Designing a nanobody against a bacterial response regulator

A protein surface that mixes greasy and charged side chains poses a double problem: a binder must cover the nonpolar parts without stranding a charge away from water or beside one of the same sign. The target here, a response regulator from Alphaproteobacteria, presents such a mixture on its helices and loops. Every structure and binding outcome below comes from computation, and none has been measured.

Target: MIAPHPLTGVSVLVLEDNFYIAEESQRTLEDAGAHVLGPCRDLEETLQALQDNHPHCAVVDINLGQGPTFEPARALRAAGVAVLLVTGYDSAIIPPDLKDAPCLHKPVDARRLVTAVASTCHRKS

Starting nanobody: QVQLVESGGALVQPGGSLRLSCAASGFTLYGHIMRWYRQAPGKEREWVAGMLSKYDFISYEDSVKGRFTISRDDARNTVYLQMNSLKPEDTAVYYCNVDLDRDYWGQGTQVTVSS

This is the structural model for those sequences.
Amino acid sequence: MIAPHPLTGVSVLVLEDNFYIAEESQRTLEDAGAHVLGPCRDLEETLQALQDNHPHCAVVDINLGQGPTFEPARALRAAGVAVLLVTGYDSAIIPPDLKDAPCLHKPVDARRLVTAVASTCHRKS
Amino acid sequence: QVQLVESGGALVQPGGSLRLSCAASGFTLYGHIMRWYRQAPGKEREWVAGMLSKYDFISYEDSVKGRFTISRDDARNTVYLQMNSLKPEDTAVYYCNVDLDRDYWGQGTQVTVSS
């Protein structure tokens, strides 16, 4: 039996600079029962969100404009937040300190996103 | 060689205070993720506090916020955890962690809060 809202009680930060992708991700996660923080577009917004909130996990698109960016994932890890990476790049570009993070390759459909978030958040506790 | 050595764990009464130290060698603290974790008997290790000094960023787990303070002394290459208003549920082995090319851990220091 699959629960109708598998992310109920889960707080998820979404980091994505593309408005339409961010909105779609937020809607997908909220439909699954999550409380979504952000979406945040960059490191500054991520740091601001972490001052006020403690999400269980975060969905982090590493492509934030000018190529791969890893500092937001590092800040989230410093705050004890489990990180799910989303990328259109080969996984070989992921630095050693982040290679143990779960990773989804684009394109990501709603079911894959929800499943990966559920797995990532449960690992944190 | 990266090494972390925790110290300062002790037996204290509820409401008491302790200051834990984590002496680091083999790297300098600036620019790296430093974290404190704790593990109570029969439980999983849990994150307590973390800092990313490059951005002056510090964060705490909800149950310790306002009671615990993470700090660093770059000249001594040491990270601290000041623990105030200690409760029996704070009883655990406390571990220092740094996130470099992989996670590095100290051996831990025992904190026991009991009357």

Numbering runs sequentially along each chain, not by an antibody scheme. Edits are always in the nanobody, whose binding loops are CDR1, CDR2 and CDR3. Each variant is made from, and compared with, the incumbent, the best design so far. The starting design has no reliably modelled placement on the target, so its contacts are unknown.

What happens with L52R and F57Y in CDR2 and L100I in CDR3, which add a charge, a hydroxyl and a branch near the backbone?

Result: Predicted binding is weaker. The variant also lacks a dependable placement, so no contacts explain the decline.

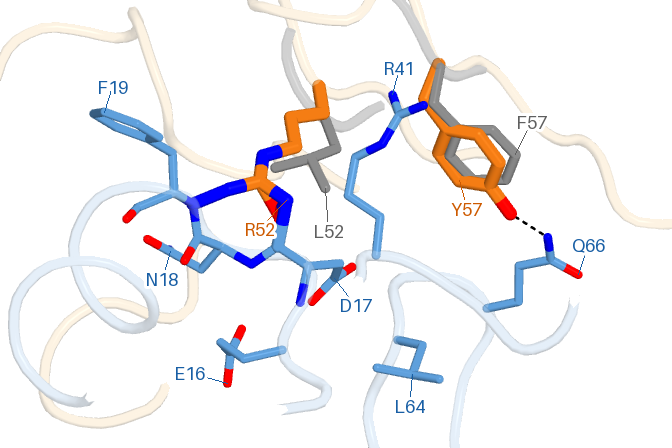
L52R and F57Y, with the old binder overlaid on the new pose, near target Asp17, Phe19 and Arg41; old side chains are gray, new ones orange and target residues blue. Throughout, dashed lines are the polar contacts of just the one model drawn; some don't hold up in repeat predictions, and the text doesn't count them.

How does CDR2 respond when L52V shortens a nonpolar side chain, Y55D trades a ring for an acid and S59Y adds a ring?

Result: Predicted affinity decreases. With neither design clearly docked, the cause remains unknown.

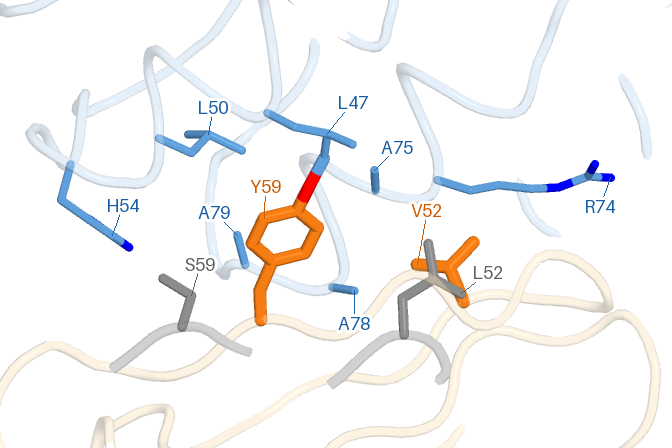
S59Y and L52V with target Leu47, Leu50, His54 and Arg74.

What about G50S in CDR2, adding a small polar side chain, with L100M and D101T in CDR3, adding flexibility and removing a charge?

Result: These edits are expected to hurt. The binding position stays uncertain and offers no explanation.

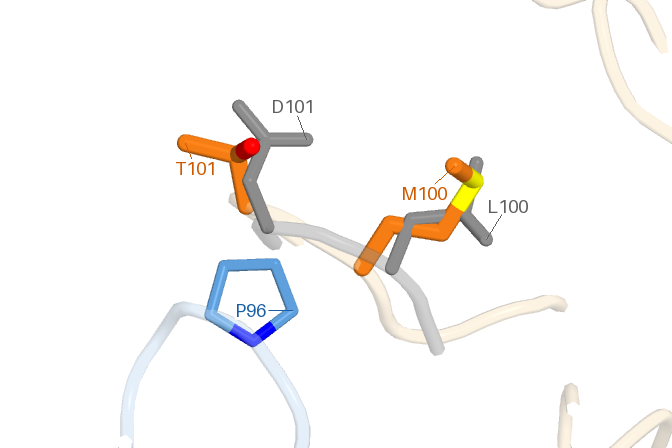
L100M and D101T near target Pro96, with the old binder overlaid on the new pose.

What follows when I33V removes one carbon in CDR1 and D99E adds one in CDR3?

Result: Predicted affinity increases greatly, and this variant becomes the incumbent. A defined interface appears, with binder Val33 resting against target Arg74, Arg77 and Ala78. Binder Glu99 forms a salt bridge, a pairing of opposite charges, with target Arg77, although it also lies near the negative target Asp97. The smaller valine may fit the helix better and the longer acid may reach the arginine more easily, but their contributions cannot be separated.

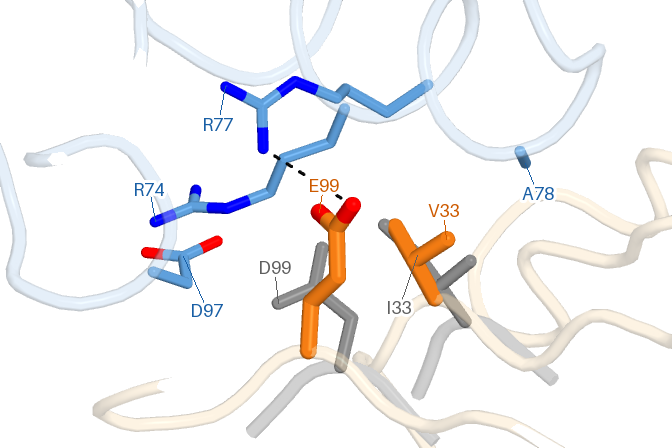
I33V and D99E with target Arg74, Arg77, Ala78 and Asp97.

Binder Val33 lies against that helix, while Tyr55 in CDR2 touches target Leu43 and hydrogen-bonds to target Glu71. What do V33P and Y55G do?

Result: Predicted binding is much weaker, and the placement becomes unreliable. Glycine gives up the ring and its hydroxyl, while proline restricts the backbone; either could unsettle the interface.

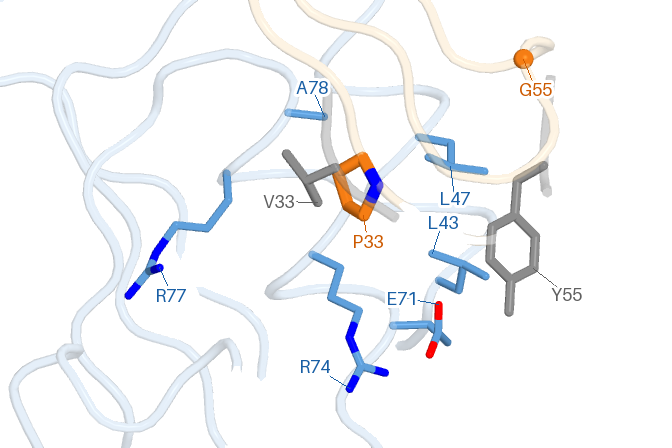
V33P and Y55G overlaid on the earlier pose, with target Leu43, Glu71, Arg74 and Ala78.

In CDR2, Leu52 contacts target Arg74 and Ala75, Tyr55 meets target Leu43 and Glu71, and Ser59 touches target Ala79. How do L52K, Y55H and S59I fare?

Result: Predicted affinity decreases sharply, leaving no trustworthy pose. Lysine may bring a positive charge too close to target Arg74, though the shorter histidine and bulkier isoleucine could also contribute.

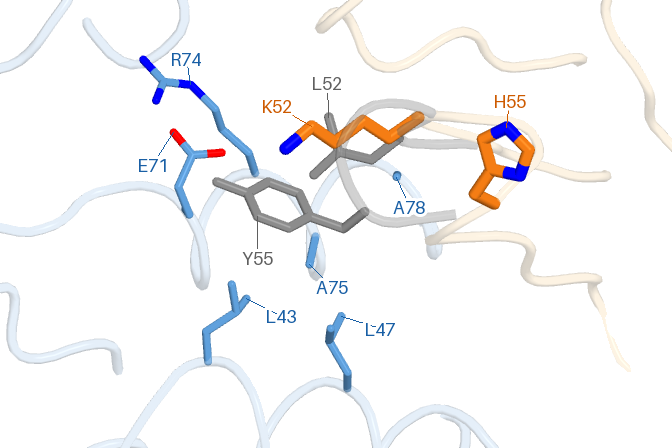
L52K and Y55H overlaid on the earlier pose, with target Leu43, Glu71, Arg74 and Ala75.

Beside Tyr55, binder Phe57 covers target Leu47, Leu50, Ala75, Ala78 and Ala79, and the backbone of binder Leu100 hydrogen-bonds to that of target Asp97. What is the effect of Y55D, F57Q and L100Y?

Result: The combination is expected to hurt badly, and the binder no longer docks convincingly. Plausibly, glutamine is too polar for the leucine and alanine patch, and aspartate is repelled by target Glu71.

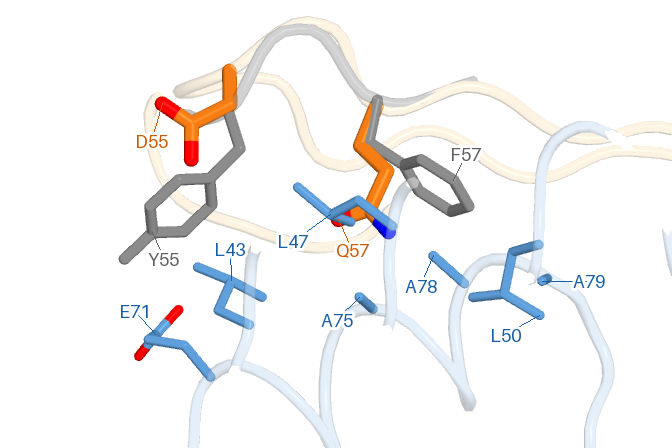
F57Q and Y55D overlaid on the earlier pose, with target Leu43, Leu47, Leu50 and Glu71.

Binder Gly50 only grazes target Ala78, part of the patch under Phe57. What if G50T adds a side chain and F57L swaps the ring for an aliphatic group?

Result: Predicted binding is far weaker, with no settled placement. Leucine may cover less of the patch than a flat ring, or threonine may crowd the helix.

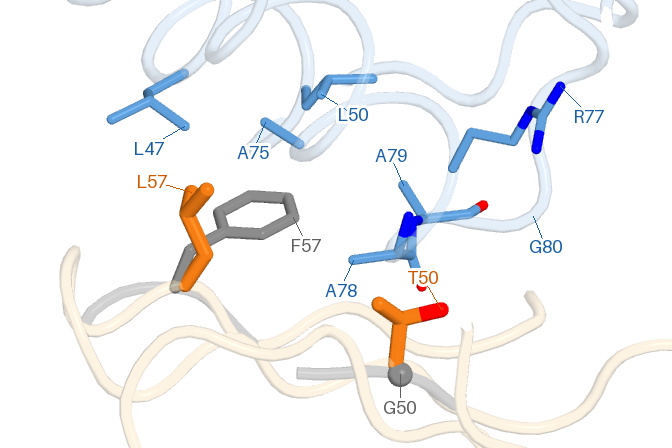
F57L and G50T overlaid on the earlier pose, with target Leu47, Leu50, Ala78 and Ala79.

Leu29 and Gly31 in CDR1 make no lasting target contact, whereas Glu99 both leans on and pairs with target Arg77. What comes of L29I, G31D and E99D?

Result: Predicted affinity decreases. Binder Asp99 keeps the salt bridge and is no longer close to target Asp97, but loses the packing against Arg77. Binder Asp103 also pairs with that arginine, and the new CDR1 residues stay out of contact. Lost packing or an altered CDR1 shape may be responsible; an extra salt bridge evidently guarantees nothing.

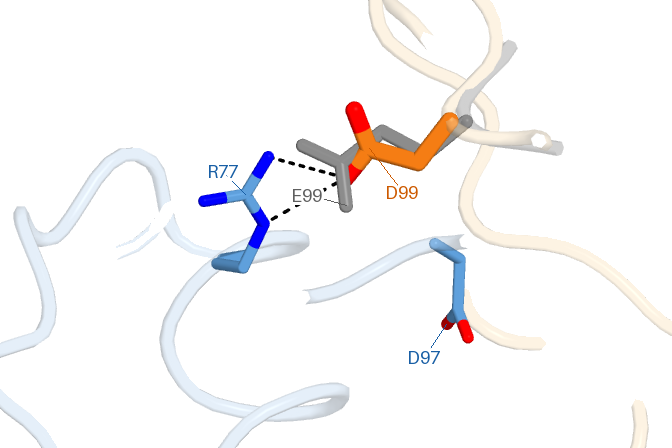
E99D with target Arg77 and Asp97.

Binder Ile58 in CDR2 has no regular target contact, Leu100 bonds through its backbone to target Asp97, and Asp103 in CDR3 sits near target Asp100. How do I58T, L100A and D103Q compare?

Result: Predicted binding is stronger, and all three edits pass into the new incumbent. Binder Gln103 hydrogen-bonds to target Asp100, Ala100 retains the backbone bond, and Thr58 stays off the target. Replacing repulsion between two acids with a hydrogen bond is the likeliest reason, though no variant isolates it.

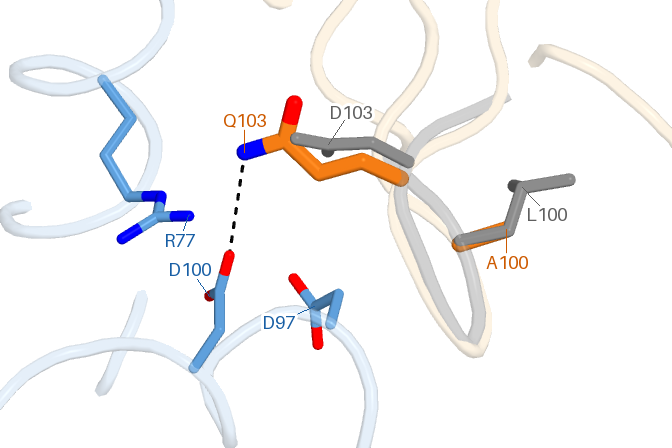
L100A and D103Q with target Arg77, Asp97 and Asp100.

Binder Leu52 rests on target Arg74 and Ala75, next to the patch under Phe57. What happens when L52V and F57L make both smaller but keep them nonpolar?

Result: Predicted affinity decreases steeply, and the pose becomes doubtful. Nonpolar character alone seems insufficient, so reach and shape probably matter too.

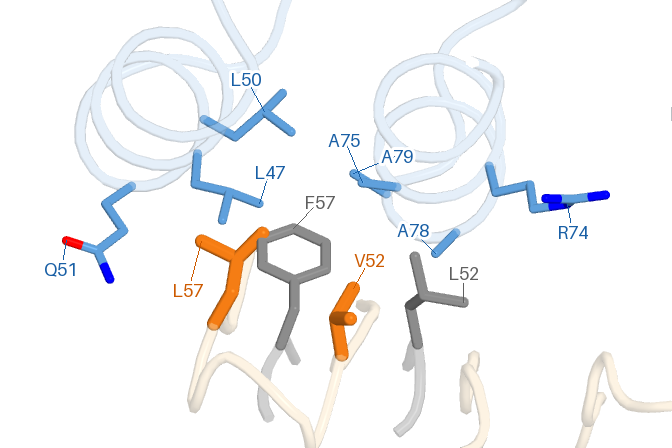
F57L and L52V with target Leu47, Leu50, Arg74 and Ala75.

What if L52N and S59N put amides where the binder meets target Arg74 and Ala75, and target Ala79, respectively?

Result: The pair is expected to hurt greatly, and no reliable complex emerges. Alanine side chains offer no hydrogen bonds, so amides buried against them would probably lose water without compensation.

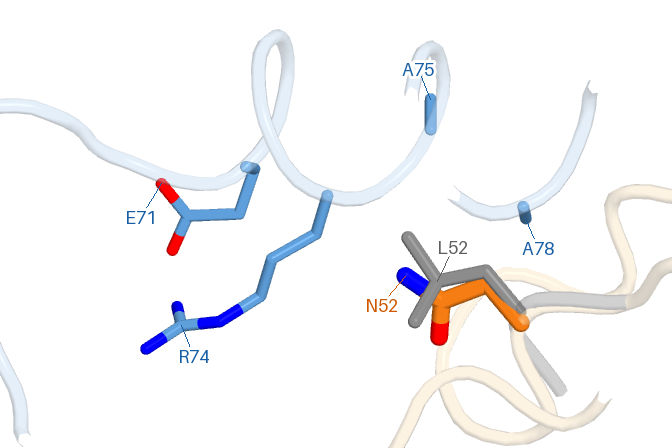
L52N overlaid on the earlier pose, with target Glu71, Arg74, Ala75 and Ala78.

Arg35 in CDR1 hydrogen-bonds to the backbone of target Arg77 and touches target Ala78. What do R35F, F57I and A100K do, changing it along with the ring over the nonpolar patch and the residue bonded to target Asp97?

Result: Predicted binding is much weaker, without a credible placement. Phenylalanine cannot donate the arginine's hydrogen bond, and isoleucine may fit the patch poorly. The lysine's role is unclear.

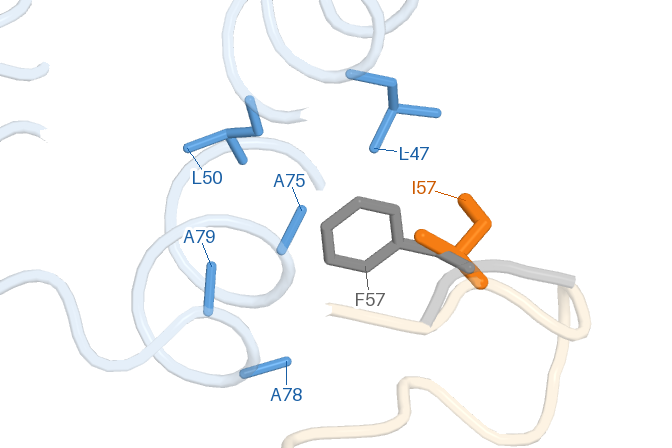
F57I overlaid on the earlier pose, with target Leu47, Leu50, Ala75 and Ala78.

Binder Tyr55 spans target Leu43 and Glu71, and Phe57 covers the leucines and alanines. How do different rings, from Y55W and F57H, perform?

Result: Predicted affinity decreases by a large margin, and the docking is uncertain. Tryptophan is bulkier and lacks the hydroxyl, while histidine is smaller and more polar, so one or both may mismatch the surface.

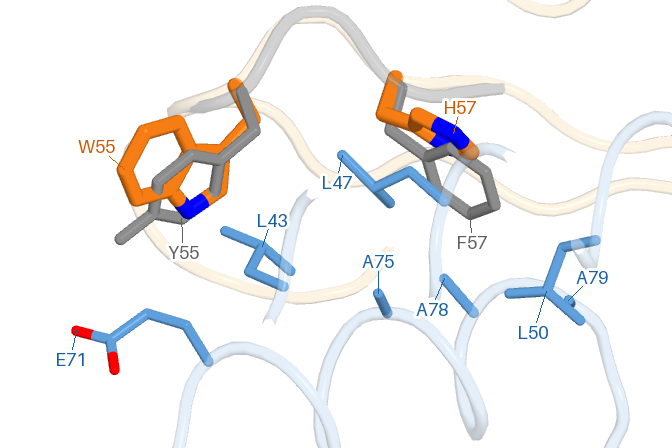
F57H and Y55W overlaid on the earlier pose, with target Leu43, Leu47, Leu50 and Glu71.

Binder Val33 now touches target Arg74 and Ala78, while Arg35 and Glu99 engage the backbone and the charge of target Arg77. What follows from V33N, R35K and E99Q?

Result: These edits are expected to hurt severely, leaving the placement unresolved. Glutamine cannot form the salt bridge and asparagine makes a nonpolar contact polar, so several holds on one helix probably weaken together.

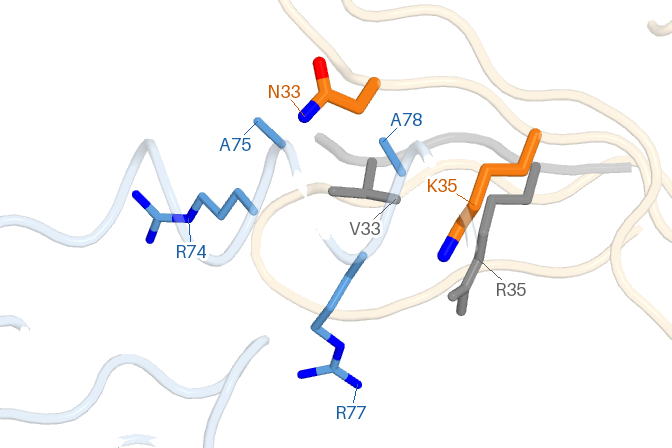
V33N and R35K with target Arg74, Ala75, Arg77 and Ala78.

Asp101 in CDR3 just brushes target Pro96. What happens when D101K joins R35K, beside target Arg77 and Ala78, and Y55R, beside target Leu43 and Glu71?

Result: Predicted binding is about the same, so the incumbent stays. Binder Lys35 keeps the Ala78 contact without the backbone bond, and Lys101 still only skims Pro96. Binder Arg55 retains Leu43 and exchanges Glu71 for a salt bridge with target Glu44, which may offset the losses. Since Lys35 is tolerated here, the other two edits become likelier causes of the previous decline.

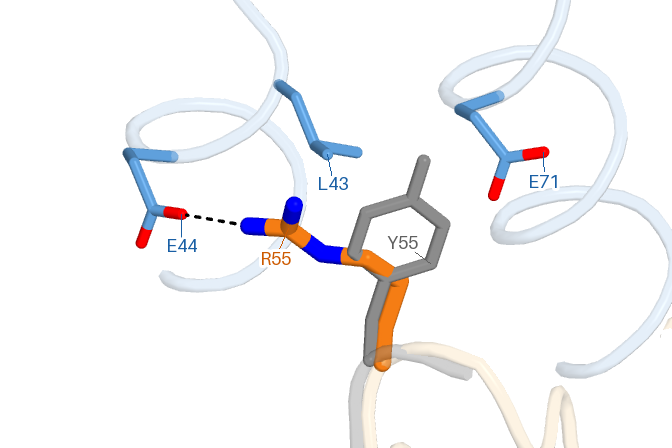
Y55R with target Leu43, Glu44 and Glu71.

Binder Gly50 lies just by target Ala78, Leu52 on target Arg74 and Ala75, and Tyr55 on target Leu43 and Glu71. What is the effect of G50E, L52V and Y55K?

Result: Predicted affinity decreases greatly, and the pose cannot be trusted. Arginine was tolerated at binder position 55, so positive charge there is an unlikely sole cause. A crowded glutamate or a too-short valine seems more plausible.

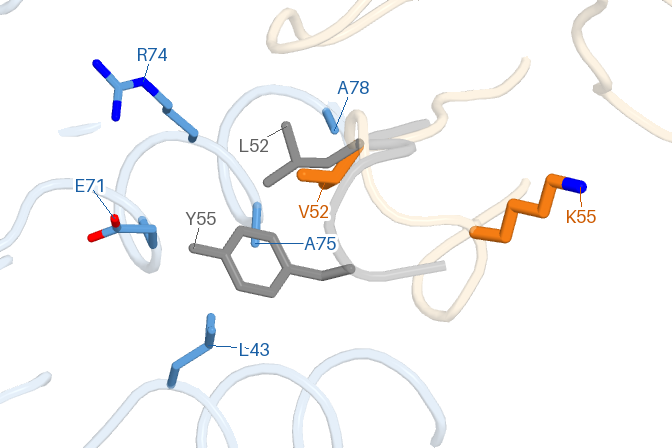
L52V and Y55K overlaid on the earlier pose, with target Leu43, Glu71, Arg74 and Ala75.

What do Y55N, S59L and E99M do to the binder's contacts with target Leu43 and Glu71, target Ala79 and target Arg77, respectively?

Result: Predicted binding is far weaker. Binder Asn55 falls out of contact, and Met99 touches Arg77 without a salt bridge. Binder Leu59 reaches target Leu50, Ala78 and Ala79, and binder Trp47 and Leu52 gain Ala78, but Phe57 loses target Leu50, Ala75 and Ala78. The added leucine may displace the ring, a poor trade alongside the lost polar bonds.

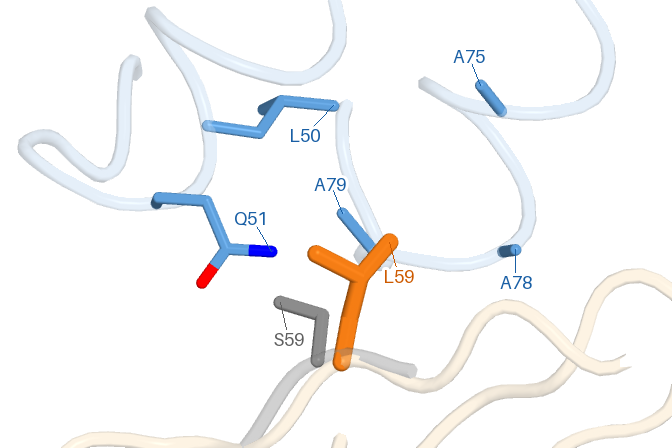
S59L with target Leu50, Ala75, Ala78 and Ala79.

Binder Val33 meets target Arg74 and Ala78, Phe57 covers the nonpolar patch, and Asp101 grazes target Pro96. How do V33L, F57T and D101S fare?

Result: They are expected to hurt heavily, and no dependable placement remains. Threonine is probably too small for the patch, while leucine may crowd the helix.

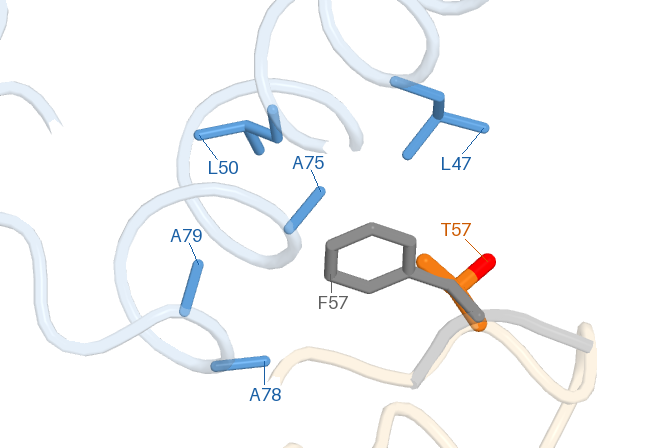
F57T overlaid on the earlier pose, with target Leu47, Leu50, Ala75 and Ala78.

The best design overall carries I33V, I58T, D99E, L100A and D103Q. Its predicted binding is much stronger than the start's, though the modelled interface is only moderately confident.

Final nanobody: QVQLVESGGALVQPGGSLRLSCAASGFTLYGHVMRWYRQAPGKEREWVAGMLSKYDFTSYEDSVKGRFTISRDDARNTVYLQMNSLKPEDTAVYYCNVEADRQYWGQGTQVTVSS

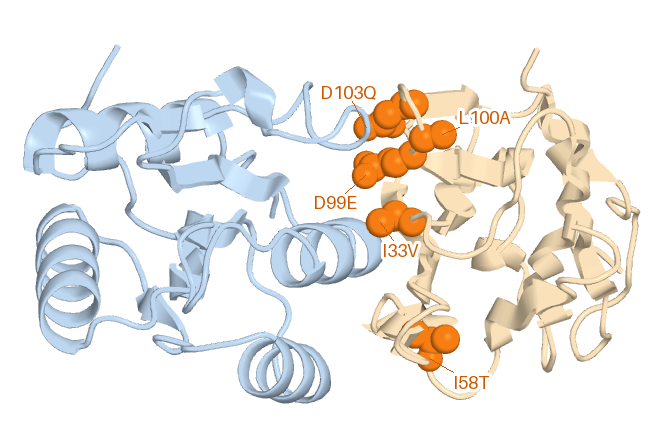
The final complex, with the target pale blue, the binder pale orange and side chains that differ from the start as orange spheres.

What does this target want from a binder? The predictions favor a close nonpolar fit along its helices: binder Phe57 over target Leu47, Leu50, Ala75, Ala78 and Ala79, binder Leu52 and Val33 beside target Arg74, and small residues at binder positions 50 and 59. Binder position 55 appears to need a long side chain that touches target Leu43 and bonds to a nearby acid, as tyrosine and arginine do.

Around that core, they favor binder Glu99 paired with target Arg77, neutral Gln103 facing target Asp100, and the backbone bond from binder position 100 to target Asp97, for which alanine suffices. Binder Arg35, or possibly lysine, lies against target Ala78. In the framework, never edited here, Trp47 hydrogen-bonds to the backbone of target Ala78 and touches target Ala79 and Gly80, while Asp62 hydrogen-bonds to target His54.

The predictions disfavor smaller or polar replacements for binder Phe57 and Leu52, added bulk near the target's alanines, loss of the charge at binder position 99, and an acid facing target Asp100. Because every variant combines edits, each of these preferences remains an inference.